Interviewer: The target is an N-acetyltransferase domain-containing protein from an unclassified Marinomonas, possibly just one domain of it. The binder is a nanobody, numbered sequentially.

Target: MKSLFYTRTASTQDVLKILAFEQENKDWFLNYLPSSYLDKLDQGFIRQQIENQRDHKYYLVYSNSGVLIGRFNLYFIEEHRKVVEVVYRMDQAWIGKGIASYILKRLVAYWASSGIEEIYATTLKSNLASNKLLLKTGFKVTKRPSKPILIGDVNQETCEYVWSIEG

Starting nanobody: QVQLVESGGGLVQAGGSLRLSCTASGYTVGDYRNAWYRQAPGKERELVAAISFAGTTSYADSVKGRFTISRDNTKNTVSLQMDSLKPEDTAVYYCNAKDYSRFLPDDDEFWGQGTQVTVSS

Computed backbone of the complex, before any changes:
């Protein structure tokens, strides 16, 4: 598995591949994300976010054949840069193959080695694959009250997870 | 109604100590990332110390080893113990609470009114 995929930080040469990834998977992602998040992902917005990475860092997962198959976006919650949130998604055709688990485990180790001490992630309670992925990679459900999110016309419950360097 | 009330500021000689306290009402401090910021005259507001939802603390380099942030969920307070104070620590100190998530559309953020700390040489 380790030689089948590679990760790298996003640069401006990735803009068109990211746009295509988002456009090709939009209907799939609308099951899990508000349309307002997806509608703003045009070429100009993506380029701006890559060019201005002060409060975030985008990690991309490519197959060995150069197909973009996943995004793992890191957002710094505070200026001391020890606490982050990760927002991630995979191409629909690559789900259920253990790839996301393998990649996330490696990214968490890398981020921890870079000084990150806590990583938060939020997913829909109904997204069983995402909940299983987070548990499998060492995240724990937080005890904070969850907040619902509107997906289409339906308020869906969320589940928040935390990974901590100390356990 | 959300309120954050700071206390414990004042005048102190260099080398002395102060303990700032921020008491919250209308929310539970343990559900938020809590922080102390400061702003000296003519300077931008800077993050001094933070404590995450899960309890991870962080500090500005200028205060490491001298300041300690803590949270008491029973009293619903966030505190900043400030030891070995220097004239450079003179500023208005603000407590802050923030519920941040890029996945969720709404973030809460609350600020106290500020308390003056003056360190004389």
């Amino acid at each position: 598995m380790k030689s089948l995929f590679y990760t790298r930080t996003a640069s401006t040469q990735d803009v068109l591949k990211i746009l295509a990834f988002e456009q090709e998977n939009k209907d799939w992602f609308l099951n899990y994300l508000p349309s307002s998040y997806l509608d703003k992902l045009d070429q100009g917005f993506i380029r701006q976010q890559i060019e201005n990475q002060r409060d975030h860092k985008y990690y991309l997962v490519y197959s060995n054949s150069g197909v973009l198959i996943g995004r793992f976006n890191l957002y710094f919650i505070e200026e001391h840069r020890k606490v982050v949130e990760v927002v991630y998604r995979m191409d629909q055709a690559w789900i259920g193959k253990g790839i996301a688990s393998y990649i996330l485990k490696r990214l968490v180790a890398y981020w921890a080695s870079s000084g990150i001490e806590e990583i938060y992630a939020t997913t829909l309670k109904s997204n069983l694959a995402s909940n299983k992925l987070l548990l499998k990679t060492g995240f724990k459900v937080t005890k904070r009250p969850s907040k619902p999110i509107l997906i289409g016309d339906v308020n869906q419950e969320t589940c928040e997870y935390v990974w901590s360097i100390e356990g | 109604q959300v309120q954050l009330v700071e206390s414990g500021g004042g005048l102190v000689q260099a080398g002395g100590s102060l303990r700032l306290s921020c008491t919250a009402s209308g929310y539970t401090v343990g559900d938020y990332r809590n922080a102390w910021y400061r702003q000296a005259p003519g300077k931008e507001r800077e993050l001094v110390a933070a404590i995450s939802f899960a309890g991870t603390t962080s500090y500005a380099d200028s205060v490491k080893g001298r300041f300690t942030i803590s949270r008491d969920n029973t009293k619903n307070t966030v505190s900043l113990q400030m030891d070995s104070l220097k004239p450079e620590d003179t500023a208005v100190y603000y407590c802050n609470a923030k519920d941040y998530s890029r996945f969720l559309p709404d973030d809460d953020e609350f600020w106290g009114q500020g308390t003056q700390v003056t360190v004389s040489s």

Where is the site?

Designer: It spans strands and loops, including the target's Glu79, Glu85, Glu118, Tyr120, Arg144 and Lys147. All structures and binding outcomes here are computed predictions, not measurements.

Interviewer: Each step mutates the parent, the best nanobody so far. Take p.Phe53Tyr and p.Ala54Leu in CDR2. Phe53 packs against target Tyr120 and Arg144; Ala54's backbone hydrogen-bonds to Tyr120. How does binding fare?

Designer: Predicted binding improves, making this the parent. Tyr53 adds contact with target Thr142 and a hydrogen bond to Lys143's backbone, while Leu54 lies against target Glu118 and Val162. Either could explain the gain.

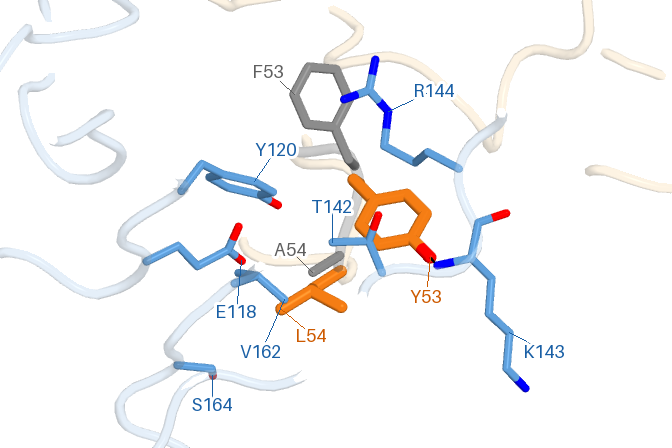
p.Phe53Tyr and p.Ala54Leu near target Glu118, Lys143 and Val162, with old side chains gray, new ones orange and target residues blue. The close-ups each come from a single predicted structure, whose polar contacts are dashed; the discussion ignores those that don't recur across predictions.

Interviewer: In p.Ser52Asn with p.Ser101Asp, the serines hydrogen-bond to target Glu118 and Glu85, respectively. Does the variant match, exceed or trail the parent?

Designer: It trails far behind in the prediction, with no reliable placement. Aspartate may repel Glu85, but that mutation isn't isolated.

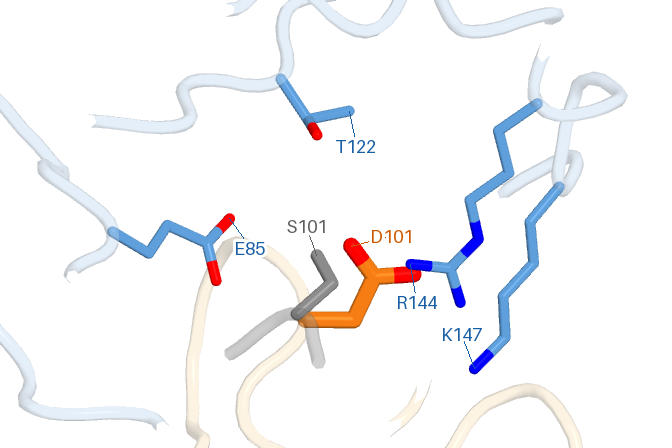
p.Ser101Asp with target Glu85 and Thr122.

Interviewer: Consider p.Tyr53Trp and p.Thr57Trp. Tyr53 meets target Tyr120 and Thr142 through Arg144; Thr57 grazes target Lys82. Stronger complex or weaker?

Designer: Much weaker, by prediction. The binding position is uncertain, so crowding by the tryptophans is only a guess.

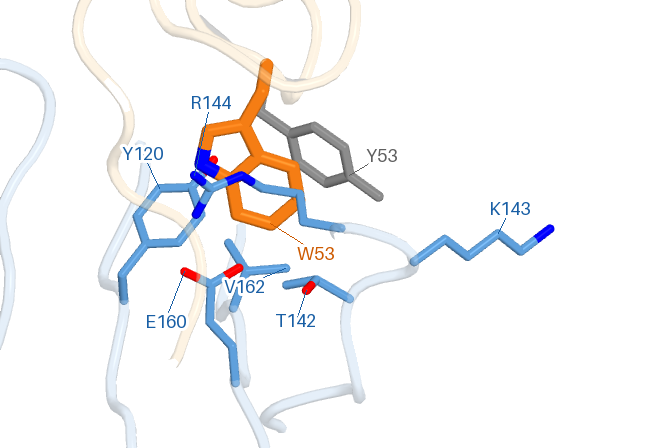
p.Tyr53Trp, overlaid on the parent's pose, near target Tyr120 and Arg144.

Interviewer: What about p.Arg33Lys in CDR1 and p.Tyr100Phe in CDR3? Arg33 salt-bridges target Glu78; Tyr100 contacts target Ile77 and Tyr120. Keep or cut?

Designer: Cut; predicted binding worsens. Phe100 retains those contacts and adds target Arg144, but Lys33 merely touches Glu78. The lost salt bridge is a plausible cause, though the missing hydroxyl could matter too.

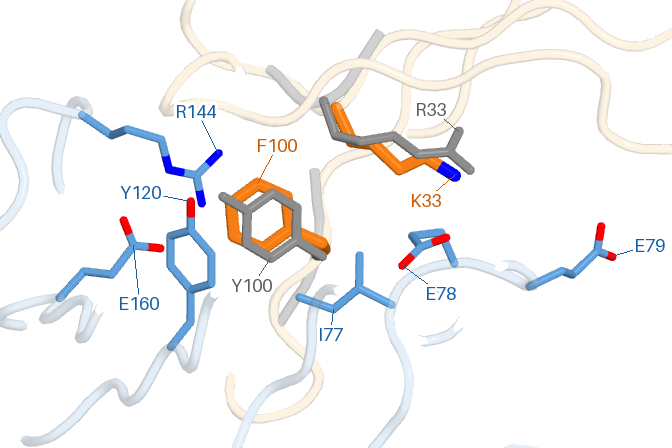
p.Arg33Lys and p.Tyr100Phe with target Ile77, Glu78 and Tyr120.

Interviewer: Take p.Arg102Trp and p.Leu104Trp. Arg102 contacts target Tyr75 and Glu85 and pairs with the binder's own Asp55; Leu104 touches target Lys147 and Ile149. Which binds tighter, variant or parent?

Designer: The parent, by a wide predicted margin. The tryptophans reach further, to target Tyr37 among others, but the internal salt bridge goes, as does binder Arg33's with target Glu78. Extra contact apparently doesn't compensate.

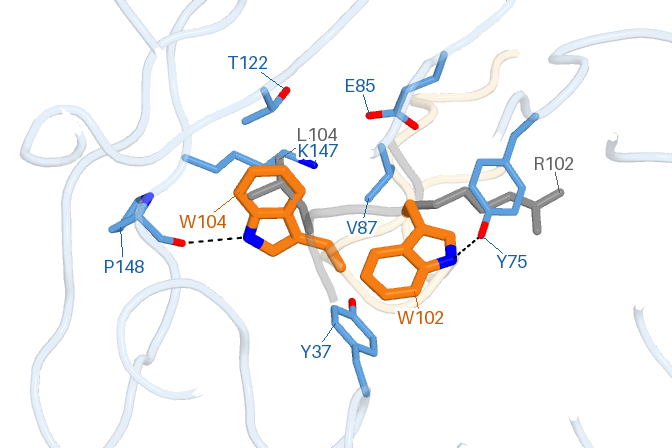
p.Arg102Trp and p.Leu104Trp with target Tyr37, Tyr75 and Lys147.

Interviewer: Can p.Tyr59Leu with p.Asp108Pro out-bind the parent? Tyr59 brushes target His80, and Asp108 salt-bridges target Lys147.

Designer: No, it is predicted to fall far short, without a trustworthy pose. Proline removes the charge and constrains the backbone, though Leu59 may share responsibility.

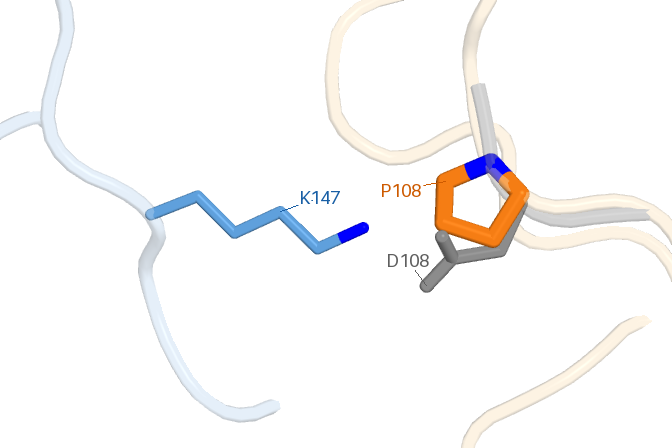
p.Asp108Pro, overlaid on the parent's pose, with target Lys147.

Interviewer: How does p.Leu54Gly affect binding? Leu54 rests on target Glu118 and Val162.

Designer: Predicted binding is impaired. Gly54 makes a backbone hydrogen bond to target Tyr120, as alanine did, but loses leucine's packing. That suggests nonpolar bulk is useful here.

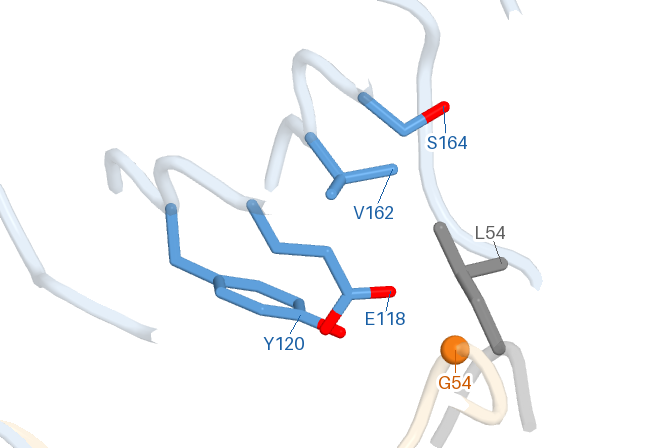
p.Leu54Gly with target Glu118, Tyr120 and Val162.

Interviewer: Now p.Asp31Tyr and p.Pro105Gly. Asp31 touches target Pro145 and makes a backbone hydrogen bond to Arg144; Pro105 contacts target Ile149. Above, below or level with the parent?

Designer: Above it in predicted binding, so both carry forward. Tyr31 adds packing against Arg144, and Gly105's backbone hydrogen-bonds to target Tyr37. Glycine may let CDR3 settle better, but this step can't divide the credit.

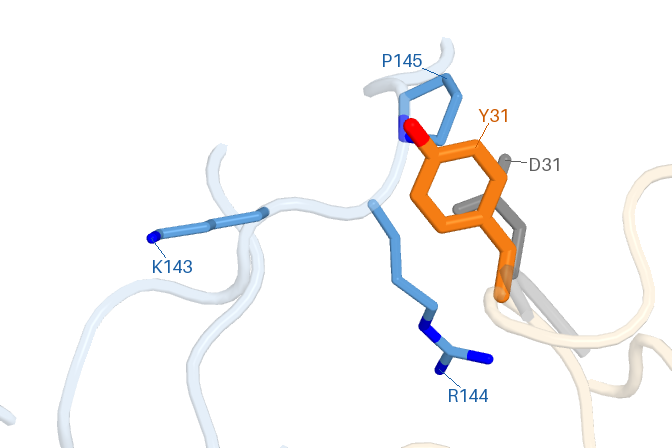
p.Asp31Tyr with target Arg144 and Pro145.

Interviewer: Asp106 salt-bridges target Lys147. Does p.Asp106Tyr strengthen or weaken the complex?

Designer: It strengthens the modelled complex and becomes the parent. Tyr106 packs against Lys147, although Gly105's hydrogen bond goes. With binder Asp99 and Asp108 still pairing with that lysine, a ring along its hydrocarbon stem may be worth more than another charge.

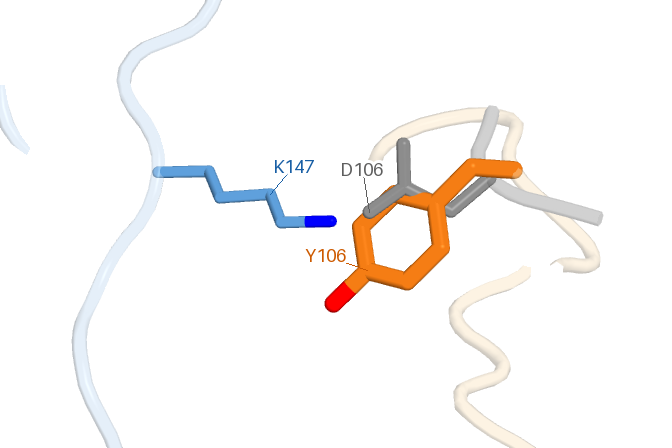
p.Asp106Tyr with target Lys147.

Interviewer: Your call on p.Thr56His? Thr56 contacts target Glu117 and Glu118, hydrogen-bonding to the latter.

Designer: Cut; predicted binding drops sharply. The nanobody shifts, His56 lands on target Glu78, and binder Tyr31 leaves target Arg144. Histidine probably can't reproduce the small hydroxyl's fit.

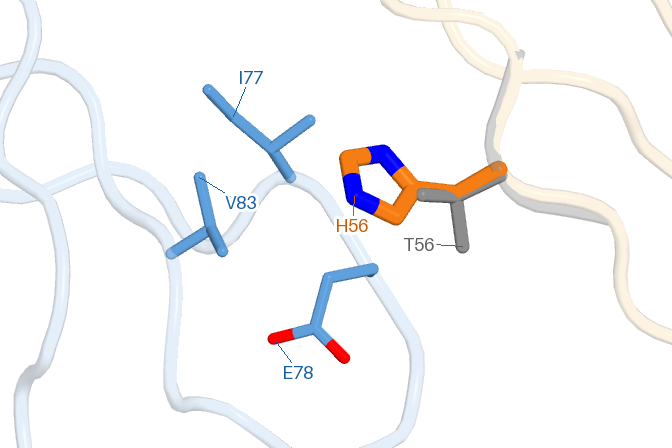
p.Thr56His near target Ile77 and Glu78, with the parent overlaid on the variant's pose.

Interviewer: Compare p.Ser52Tyr plus p.Tyr53Asn with the parent, where Ser52 bonds to target Glu118 and Tyr53 spans target Tyr120 and Thr142 through Arg144.

Designer: The parent is predicted to bind far more tightly. Tyr52 meets target Glu78 and Val83 instead, and Asn53 hardly reaches Tyr120 or Arg144. Both losses could contribute.

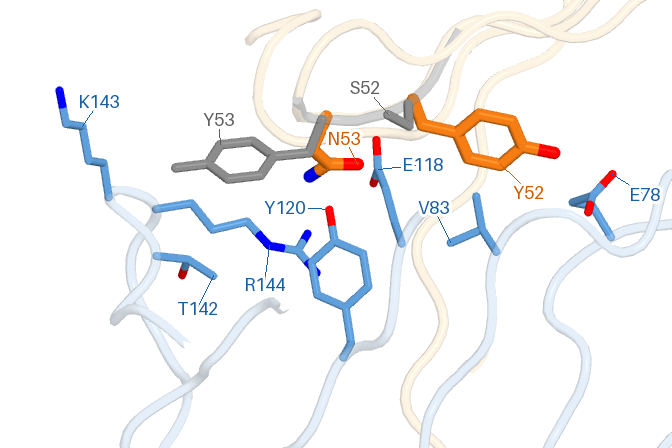
p.Ser52Tyr and p.Tyr53Asn with target Val83, Glu118 and Tyr120.

Interviewer: Can p.Tyr31His with p.Tyr53Arg beat the parent? Both tyrosines flank target Arg144.

Designer: No, the prediction is roughly a tie, so the parent stays. His31 keeps the backbone bond. Arg53 still packs against target Tyr120 and Arg144, and its new salt bridge to target Glu160 may offset repulsion from Arg144.

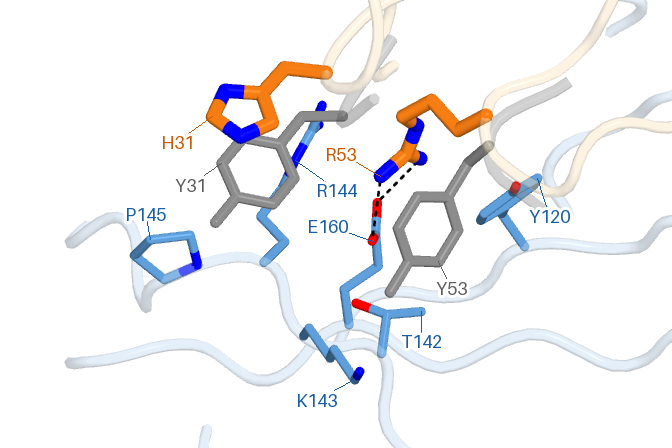
p.Tyr31His and p.Tyr53Arg with target Tyr120, Arg144 and Glu160.

Interviewer: What does p.Tyr53Trp do alone, given Tyr53's packing on target Tyr120 and bond to Lys143's backbone?

Designer: It impairs predicted binding. Trp53 lies along target Thr142 through Arg144 but loses both those interactions. Tyrosine and arginine each reach Tyr120, so that contact may matter.

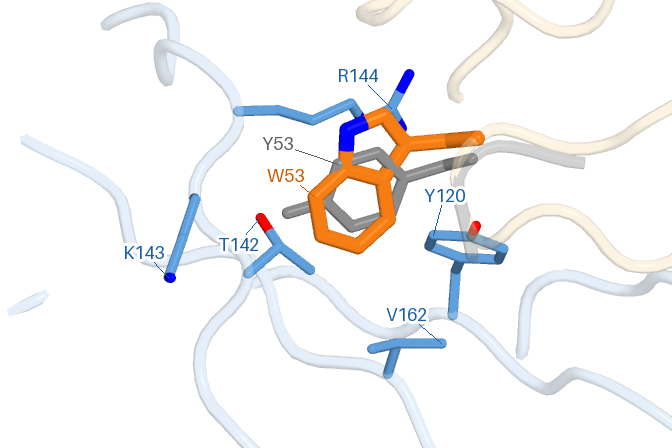
p.Tyr53Trp with target Tyr120, Lys143 and Arg144.

Interviewer: Tyr31 packs against target Arg144 and Pro145. Does the reversion p.Tyr31Asp retain, exceed or fall short of the parent's binding?

Designer: It roughly retains predicted binding, and the parent stands. Asp31 loses the packing but keeps the backbone bond to Arg144. The ring seems dispensable, hinting that Gly105 drove their shared gain.

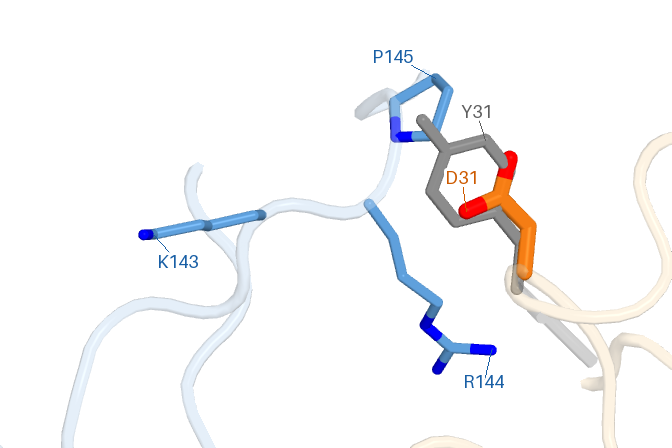
p.Tyr31Asp with target Arg144 and Pro145.

Interviewer: Do p.Tyr31Pro and p.Ser52Gly strengthen or weaken the complex? The old residues hydrogen-bond to target Arg144 and Glu118, respectively.

Designer: They weaken it greatly in the prediction. Pro31 keeps its backbone bond, while Gly52 scarcely contacts Glu118. I suspect the lost hydroxyl, though proline could also strain CDR1.

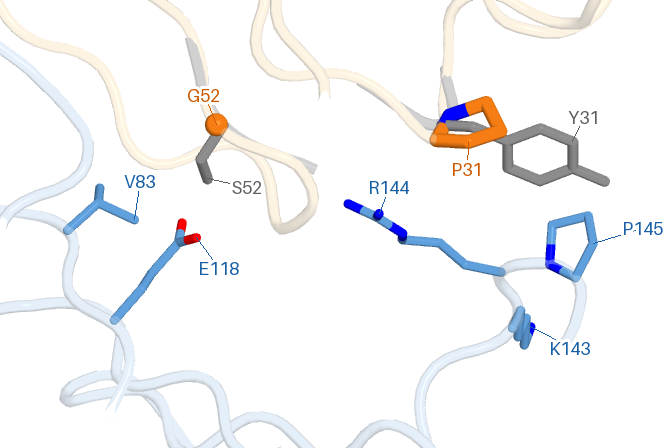
p.Tyr31Pro and p.Ser52Gly with target Glu118 and Arg144.

Interviewer: Keep or cut p.Tyr100Gln with p.Ser101Arg? Tyr100 rests on target Ile77; Ser101 hydrogen-bonds to target Glu85.

Designer: Cut; predicted binding is far worse, and the pose moves. Gln100 bonds to Ile77's backbone, while Arg101 leaves Glu85 and sits by target Lys147. Charge repulsion and lost aromatic packing are both plausible causes.

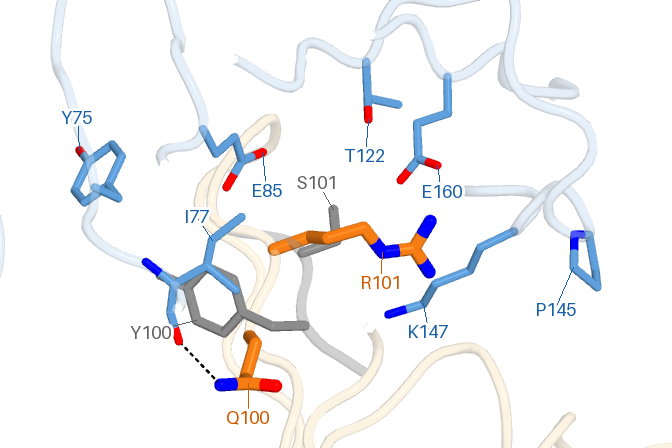
p.Tyr100Gln and p.Ser101Arg with target Ile77, Glu85 and Lys147.

Interviewer: Which design is best overall?

Designer: The one carrying p.Asp31Tyr, p.Phe53Tyr, p.Ala54Leu, p.Pro105Gly and p.Asp106Tyr. Its predicted binding is far better than the start's, with a confidently modelled interface.

Final nanobody: QVQLVESGGGLVQAGGSLRLSCTASGYTVGYYRNAWYRQAPGKERELVAAISYLGTTSYADSVKGRFTISRDNTKNTVSLQMDSLKPEDTAVYYCNAKDYSRFLGYDDEFWGQGTQVTVSS

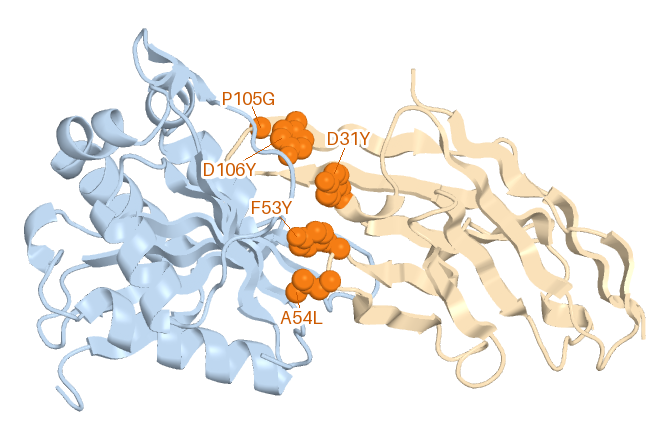
The final complex, with target pale blue, binder pale orange and side chains differing from the start as orange spheres.

Interviewer: What does this target want from a binder?

Designer: The predictions favor small hydroxyl residues facing target glutamates: Ser52 and Thr56 at Glu118, Ser101 at Glu85, though only Thr56 is mutated alone. They favor binder Tyr53 against target Tyr120 and Arg144, with arginine a possible substitute, and nonpolar Leu54 against target Val162. Target Lys147 suits an aromatic at binder position 106, alongside acidic Asp99 and Asp108. Flexible Gly105 looks useful, while position 31 accepts several side chains.

The modelled interface also rests on binder Arg33, Tyr37, Leu47 and Ser58 around target Glu79 and His80, and on binder Tyr100 through Leu104, with Phe103 against target Leu33 and Val87.

The predictions argue against Trp53, Gly54 and His56 in the binder and, from paired mutations only, against replacing those serines, shortening Arg33, removing Asp108's charge or putting tryptophans at 102 and 104.